# Shaping a nanobody against an S4 domain protein

The target, an RNA-binding S4 domain-containing protein from Roseobacteraceae: MTDSSGIPSMRIDKWLWHARFFKTRGRASEIAGSGGLRVNGARISKPAHLVRVGDVLTFQQERQTRIVEITRMTERRGPAPEAQSAYIDCSPEPVHDPGAPQSLPGRPDKKQRRQARQSGLGRLE

The starting nanobody: QVQLQESGGGLVQAGGSLRLSCAASGSTISNKWSGWYRQAPGKQREFVAISRNGRTKYAGSVKGRFTISRDNAKNTVYLQMNSLEPEDTAVYYCNVLLDLRFYWGQGTQVTVSA

Backbone model:
């Protein structure tokens, strides 16, 4: 798919699904429509929002902040190596917890779950 | 606001080498993702290389021939391009990831003749 200038573009929900960030396109659409997705730092609200090579996506996936740079438009949801070739992963390193899940003595307030540091890259709940 | 200025492009024969520089001003690029894209006439722009804090990634078509490096004291990212081929002919753009978006330079032309 190309825009009127000949620059290839596609819907963000389809790209996320093709790149295997979500198992279904419906889930990708849900995230893109919920306000949980930024394109180049700007929050978007429509699953049909068009993305292009060089765009930076920020979103949560399985409690991990993902920051990815699109390097290629996709033709299909192919195997994982094909999907991974479509982006550069600029995400912060995931927190490794070898004892997870781990209960704390005394429960913290769940609205303000244990004070993980906040960053511009994402939040923990 | 960050500004990026590429330099070092030019005409070179196949098999030759060039070193591109991208000097940043207005913001430090140390500990930020920064790298290079290229765009040939009539083609989509194409990822070339990116780096952050010693971590590097390259496009398959340039791996082993191109090396990205930095001088943080000069706020500059470099692309050493060896064993150049005519297919490497393009405008080369540097970028830096700040505030969840890329800022881009204006580009430098690289032309590789047979």
């Amino acid at each position: 798919m190309t825009d009127s200038s000949g620059i290839p573009s596609m819907r963000i929900d389809k790209w996320l699904w093709h790149a295997r960030f979500f198992k279904t396109r419906g889930r990708a659409s849900e995230i893109a429509g919920s306000g949980g997705l930024r394109v180049n730092g700007a929050r978007i609200s429509k699953p049909a929002h068009l993305v292009r090579v060089g765009d930076v996506l920020t979103f949560q996936q399985e409690r991990q902040t993902r920051i990815v740079e699109i390097t290629r438009m996709t033709e299909r949801r192919g195997p994982a190596p094909e999907a991974q070739s479509a982006y550069i992963d600029c995400s912060p390193e995931p927190v490794h917890d070898p004892g997870a899940p781990q209960s704390l003595p005394g429960r913290p307030d769940k609205k303000q779950r244990r004070q993980a540091r906040q960053s511009g890259l994402g939040r923990l709940e | 606001q960050v500004q990026l200025q590429e330099s070092g492009g030019g005409l070179v024969q196949a098999g030759g080498s060039l070193r591109l520089s991208c000097a940043a001003s207005g913001s430090t690029i140390s500990n930020k993702w920064s790298g290079w894209y290229r765009q040939a006439p009539g083609k989509q722009r194409e990822f070339v290389a990116i780096s952050r804090n010693g971590r590097t990634k390259y496009a398959g078509s340039v791996k082993g021939r191109f090396t990205i490096s930095r001088d943080n004291a000069k706020n500059t990212v470099y692309l050493q391009m060896n064993s150049l081929e005519p297919e490497d002919t393009a405008v080369y753009y540097c970028n830096v990831l700040l505030d969840l978006r890329f800022y881009w330079g204006q580009g430098t032309q690289v032309t590789v003749s047979a």

Every structure and outcome here is a computed prediction, and none comes from an experiment. Residues are numbered sequentially along each chain, without an antibody numbering scheme.

The site consists of several target strands and their neighbouring loops. In the binder's CDR3 loop, L97 rests on target V56 and C90, F102 on V56 and E69, and R101 on N40. Binder L100 lies against target T58 and forms a backbone-to-backbone hydrogen bond with G41.

The binder's framework also takes part. Its Y37 hydrogen-bonds to target E69 and the backbone of I70, its F47 covers T71 and I88, and its Q44 meets P8. From the other binder loops, W33 in CDR1 touches target C90, and K57 in CDR2 touches target I88.

## Round 1: L97K + L100T

How does predicted binding shift, if at all, with L97K + L100T? It shifts sharply downward from the starting design.

These CDR3 leucines cover target V56, C90 and T58. With a charged lysine and a short, polar threonine in their place, the binder cannot be placed reliably. Lost hydrophobic packing is a likely cause, though the two effects cannot be separated here. The starting design remains the current lead.

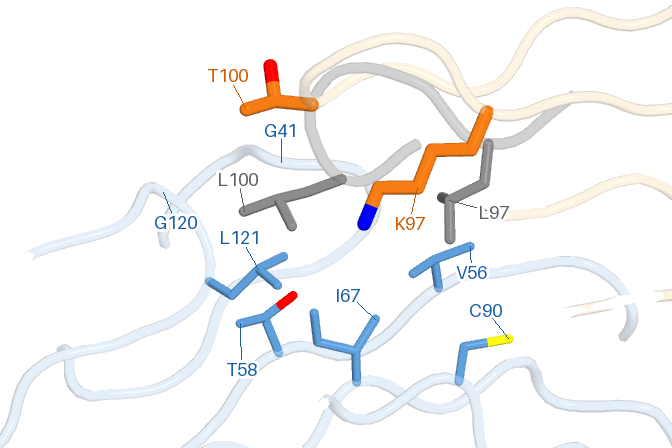
L97K + L100T overlaid on the starting pose near target G41, V56, T58, I67 and C90, with old side chains gray, new ones orange and target residues blue. The close-ups each come from a single predicted structure, whose polar contacts are dashed; the description keeps to bonds found in a majority of the models.

## Round 2: S34A

In which direction does S34A push predicted binding? Upward, and the variant becomes the current lead.

Neither serine nor alanine at this CDR1 position keeps a contact with the target, so contacts do not explain the gain. Removing the hydroxyl may help the binder's own packing beside W33.

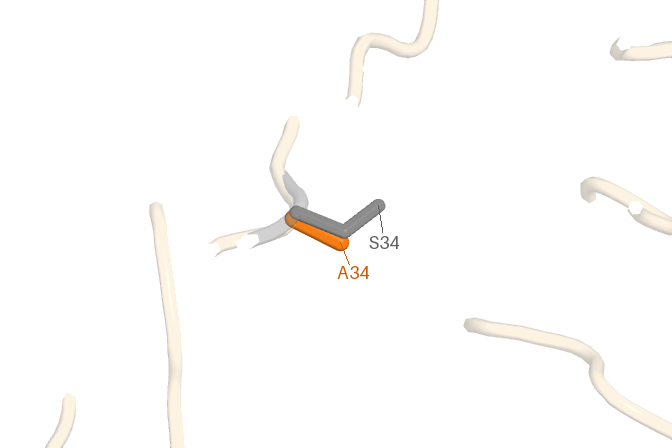
S34A, with no target residue near enough to draw.

## Round 3: K57R

Is the K57R variant predicted to be the better binder? No, it is predicted to be far worse.

Binder K57 in CDR2 leans on target I88, whereas the arginine variant has no dependable pose. The positive charge is retained, which suggests that arginine's broader, flatter tip is the difficulty.

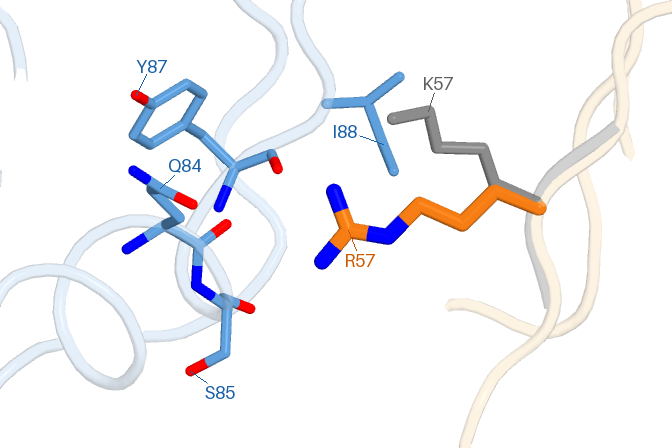
K57R overlaid on the lead's pose, near target Q84, S85, Y87 and I88.

## Round 4: D99Y

Does D99Y favour binding or disfavour it? It strongly disfavours it in the prediction.

Both aspartate and tyrosine at this CDR3 position only graze target G41. Elsewhere, binder L100 loses target I67, and binder Y37 loses its contact with target G54 and its hydrogen bond to the I70 backbone. The aspartate may help shape the turn that presents L100.

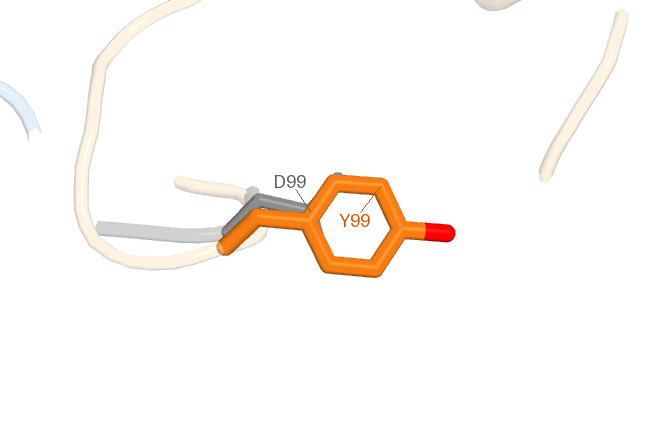
D99Y, with no target residue close enough to show.

## Round 5: R101K

Compared with the current lead, does R101K improve predicted binding? No, it declines steeply.

Lysine still meets target N40 from CDR3, and binder W33 gains a hydrogen bond to the target C90 backbone. However, binder L100 leaves target I67, and binder Y37 loses both target V53 and its bond to I70. A positive charge near N40 seems insufficient, and arginine may also help seat the loop.

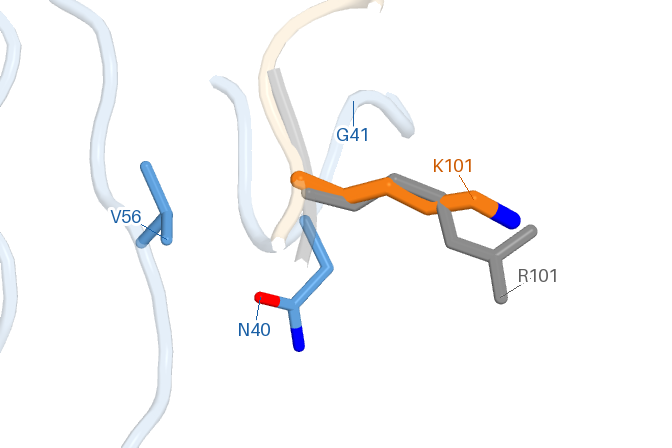
R101K beside target N40, G41 and V56.

## Round 6: L97N

How does modelled binding shift with L97N? It shifts a long way downward.

The CDR3 leucine lies on target V56 and C90, and with asparagine no convincing complex emerges. The two side chains are similar in size, so the likely cost is placing a polar amide on a nonpolar patch.

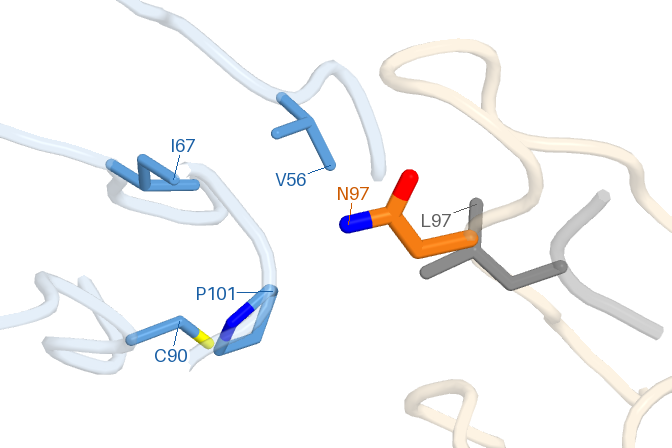
L97N with target V56, I67, C90 and P101.

## Round 7: I50V

Which way does I50V push predicted binding? Downward, by a wide margin.

In the current lead, I50 in the binder's CDR2 touches target I88. Valine is one carbon smaller, and the variant's placement is uncertain. That carbon may support the interface directly or brace neighbouring binder side chains.

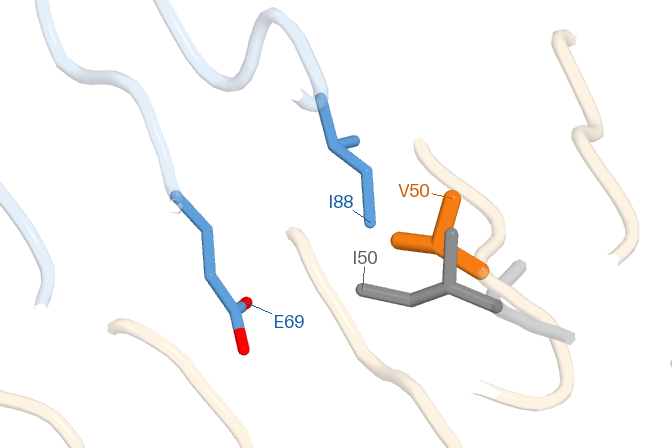
I50V near target E69 and I88.

## Round 8: L98M

Is the L98M variant expected to bind better? Yes, it is predicted better, and L98M joins S34A in the current lead.

Neither side chain at this CDR3 position holds on to the target. Binder Y37 loses target V53 and its hydrogen bond to I70, and binder I50 loses target I88, so the contacts leave the gain unexplained. These contacts appear dispensable, and their loss alone is unlikely to account for the earlier setbacks.

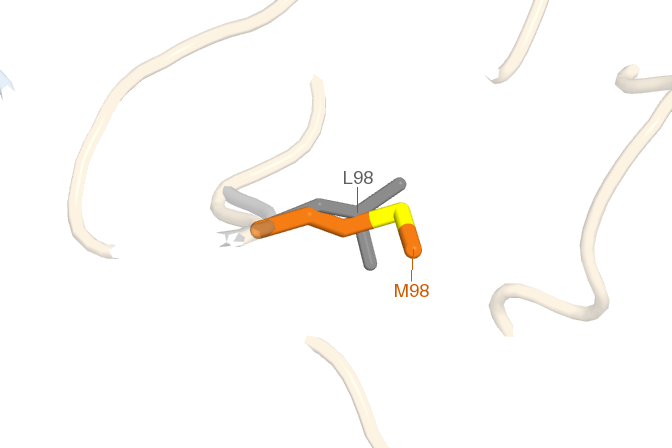
L98M, with no target residue within drawing range.

## Round 9: G54T

Is G54T predicted to favour binding or disfavour it? Neither, it seems, and the current lead keeps its glycine.

Binder position 54, in CDR2, makes no lasting target contact with either residue. Binder Y37 regains its hydrogen bond to the target I70 backbone without evident benefit, another sign that this bond is not decisive.

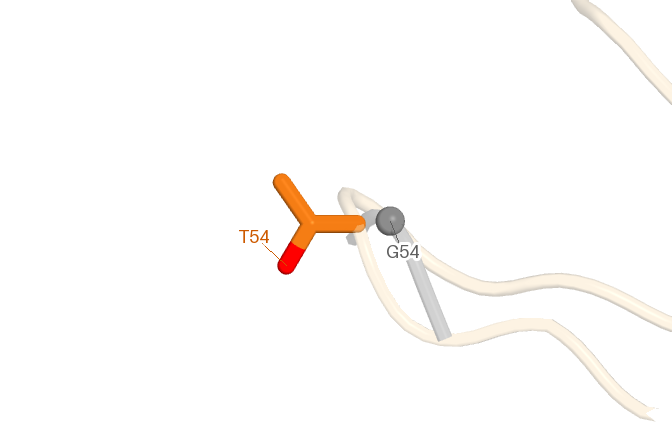
Binder G54T, with no target residue near enough to appear.

## Round 10: R101G

Does the R101G version improve on the current lead? No, predicted binding declines heavily.

Glycine removes the side chain that rests on target N40, and the binder finds no well-defined position. Both the missing contact and a more flexible CDR3 could contribute.

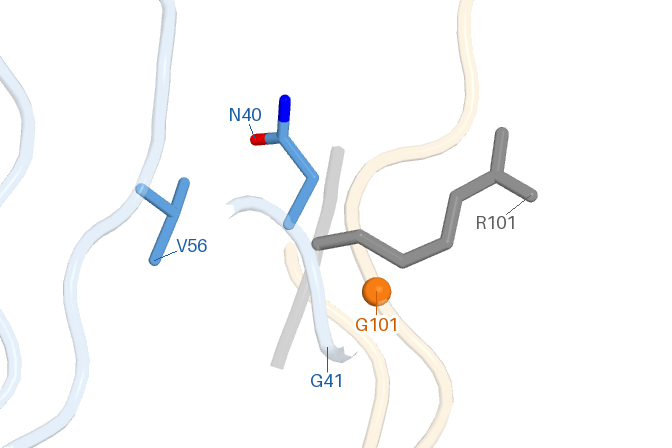
R101G overlaid on the lead's pose, with target N40, G41 and V56.

## Round 11: L100I

How does computed binding shift, if at all, with L100I? It shifts far downward.

Binder L100 lies against target T58 while its backbone pairs with target G41. Isoleucine is just as large and also hydrophobic, yet it gives no trustworthy pose. Its branch sits closer to the backbone, which may disturb the turn or the fit against T58.

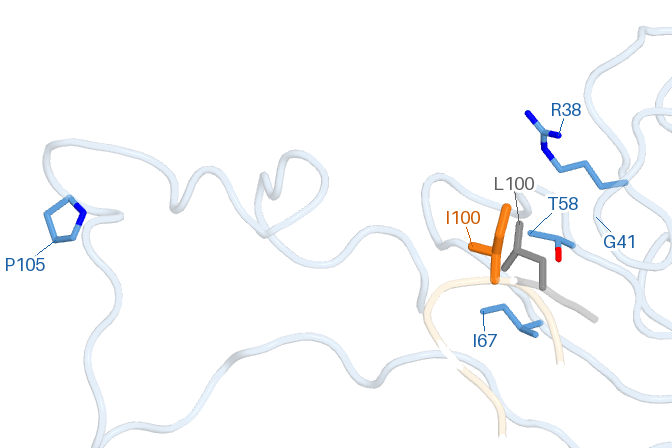
L100I among target R38, G41, T58, I67 and P105.

## Round 12: R101P

In which direction is R101P expected to push binding? Steeply downward.

The arginine that meets target N40 is gone, and the complex is no longer modelled with confidence. Proline also restricts the backbone and removes its amide hydrogen, possibly distorting CDR3 right beside the bond from binder L100 to target G41.

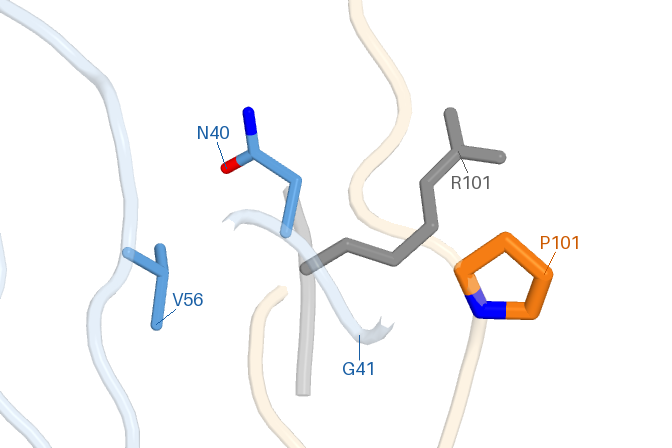
R101P superimposed on the lead's pose, beside target N40, G41 and V56.

## Round 13: R52K + T56I

Is R52K + T56I predicted to make the better binder? Yes, and both substitutions join S34A and L98M in the current lead.

Neither CDR2 position engages the target consistently, before or after. One substitution keeps a positive charge and the other replaces a polar side chain with a hydrophobic one. An effect on the loop's shape is possible, but the contacts offer no explanation, and neither substitution can be credited alone.

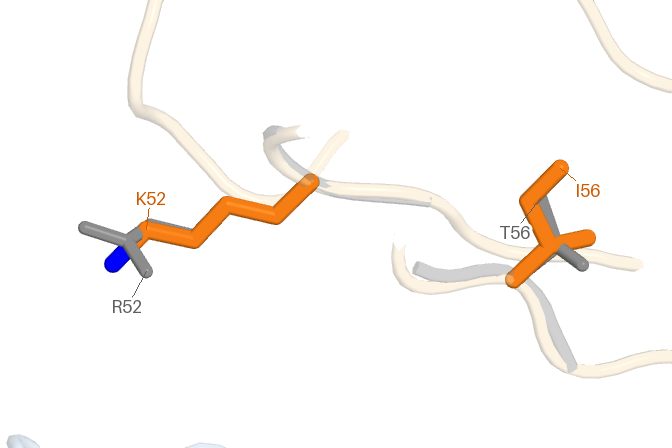
R52K + T56I, with no target residue close enough to draw.

## Round 14: L97R + R101S

Does L97R + R101S favour modelled binding or disfavour it? It disfavours it severely.

Arginine puts a charge where leucine covers target V56 and C90, while serine shortens the side chain that reaches target N40. No reliable arrangement results, and either CDR3 substitution could be responsible.

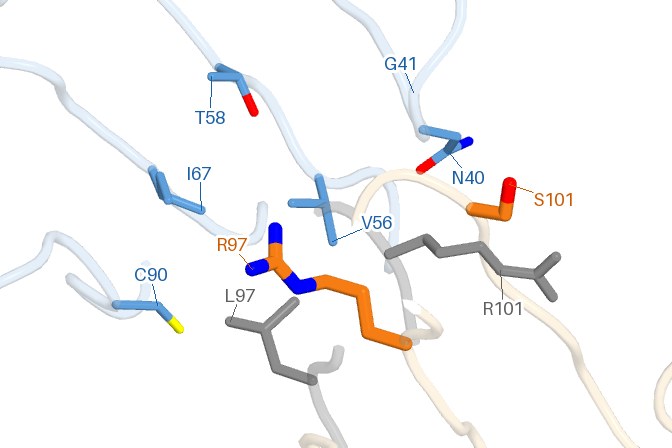
L97R + R101S with target N40, G41, V56, T58, I67 and C90.

## Round 15: F102V

Against the current lead, does F102V improve predicted binding? No, it declines greatly.

The CDR3 phenylalanine spans target V56 and E69, but valine reaches only V56. Binder R45 also loses its packing and backbone hydrogen bond with target V53. New contacts do appear: binder Y37 touches target V53, binder K57 hydrogen-bonds to the target Y87 backbone, and binder N95 bonds to target E69. They apparently cannot replace the fit that the broad ring provides.

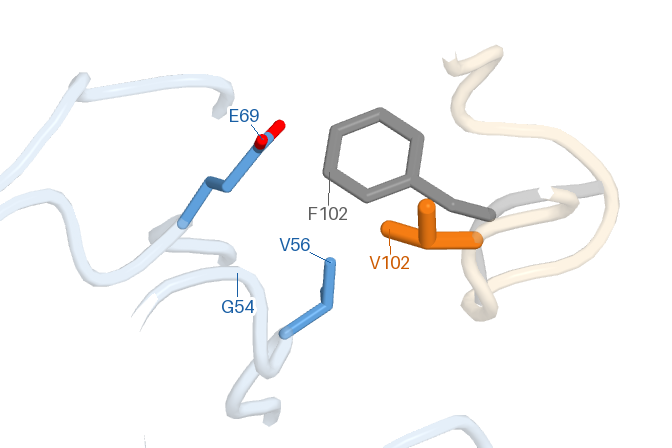
F102V next to target G54, V56 and E69.

## Round 16: K57F + L100Q

How is binding expected to shift with K57F + L100Q? Sharply downward.

In CDR2, phenylalanine keeps the contact with target I88. In CDR3, glutamine keeps target T58 and the backbone bond to G41 but loses I67, and the binder's pose moves. A polar amide may suit I67 less well than leucine does, although neither substitution is tested alone.

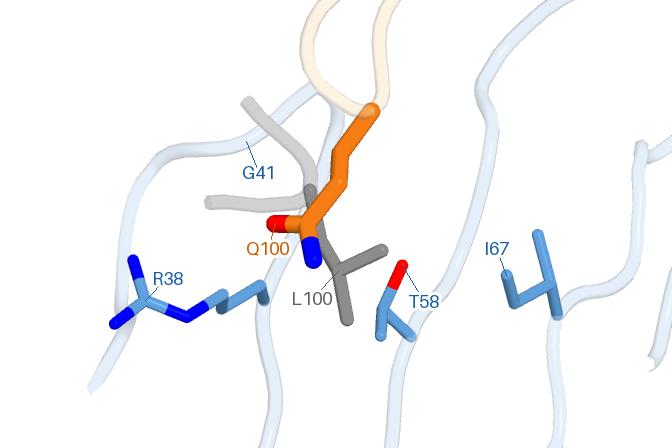
L100Q with target R38, G41, T58 and I67.

## Round 17: W33K

Which way does W33K push computed binding? Far downward.

The CDR1 tryptophan lies against target C90, and with lysine the binder's position becomes uncertain. A flexible, charged chain is probably a poor replacement for a wide aromatic face on this nonpolar spot.

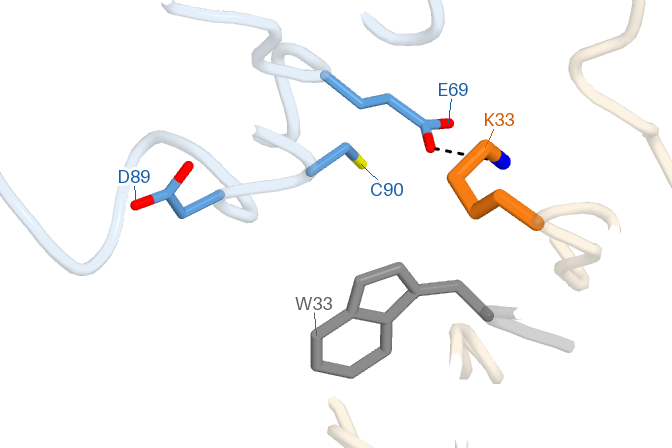
W33K near target E69, D89 and C90.

## Round 18: G54E

Is the G54E variant predicted to bind better? No, it is predicted comparable, and the current lead is unchanged.

Like glycine, glutamate at binder position 54 forms no persistent target contact. This part of CDR2 seems to have room for a larger side chain, even a charged one.

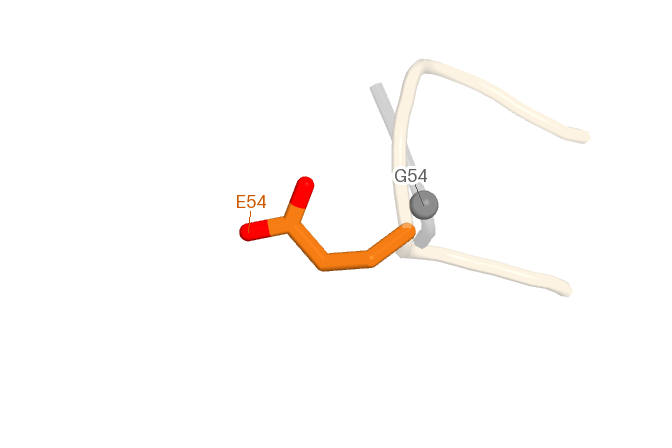
Binder G54E, with no target residue within drawing range.

## Round 19: L97V + R101S

Does L97V + R101S favour predicted binding or disfavour it? It strongly disfavours it.

Both CDR3 side chains shrink, one facing target V56 and C90 and the other facing N40, and no credible pose is found. Valine stays hydrophobic but may lack reach. Since every single substitution tried at binder R101 also fares badly, serine could account for the loss by itself.

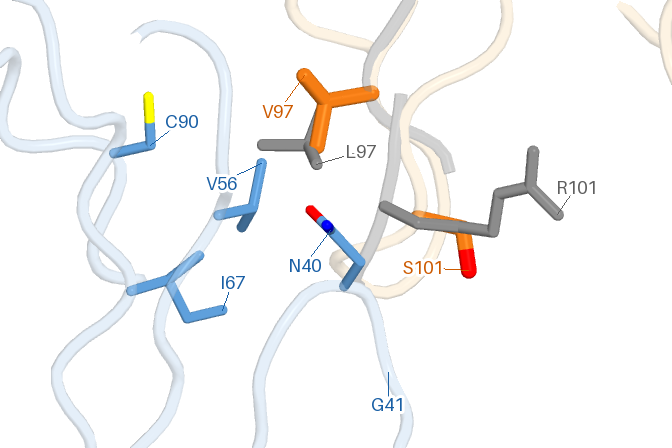
L97V + R101S overlaid on the lead's pose, near target N40, G41, V56, I67 and C90.

## S34A + R52K + T56I + L98M

The best design overall is the lead from round 13: QVQLQESGGGLVQAGGSLRLSCAASGSTISNKWAGWYRQAPGKQREFVAISKNGRIKYAGSVKGRFTISRDNAKNTVYLQMNSLEPEDTAVYYCNVLMDLRFYWGQGTQVTVSA

It is predicted to bind far better than the starting nanobody, and its interface is modelled with confidence. It retains most of the starting contacts, though binder Y37 now touches target G54 and lacks the bond to I70. Binder L100 also reaches target I67, and binder R45 rests on target V53 and hydrogen-bonds to its backbone.

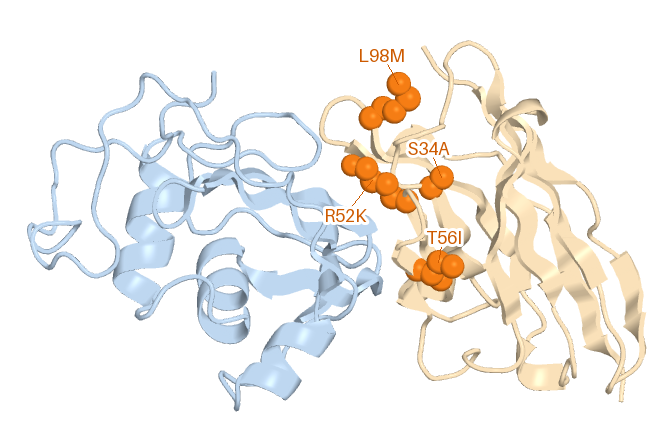
The whole final complex, with the target pale blue, the binder pale orange and the side chains that differ from the start as orange spheres.

## What this target wants from a binder

The predictions favour closely fitted hydrophobic side chains over target V56, T58, I67 and C90. On the binder, that means leucines at 97 and 100 and aromatic rings at W33 and F102. Beside them, the predictions favour arginine at 101 against target N40, along with a CDR3 backbone that can pair with target G41.

Binder K57, beside target I88, is best kept, as are I50 and D99 despite their small direct role in the final interface. Framework residues Y37, Q44, R45 and F47 complete the binding face, with Y37 hydrogen-bonding to target E69, but alternatives there are untested.

The changes to avoid are putting polar or charged groups on the hydrophobic patch and shrinking the rings. Conservative swaps also need caution, since K57R, R101K, I50V and L100I each bring a large predicted loss. The predicted gains all come from positions without lasting target contact, through S34A, L98M and the pair R52K + T56I, while binder position 54 tolerates both replacements tried. The predictions therefore favour preserving the contact residues and exploring the positions around them.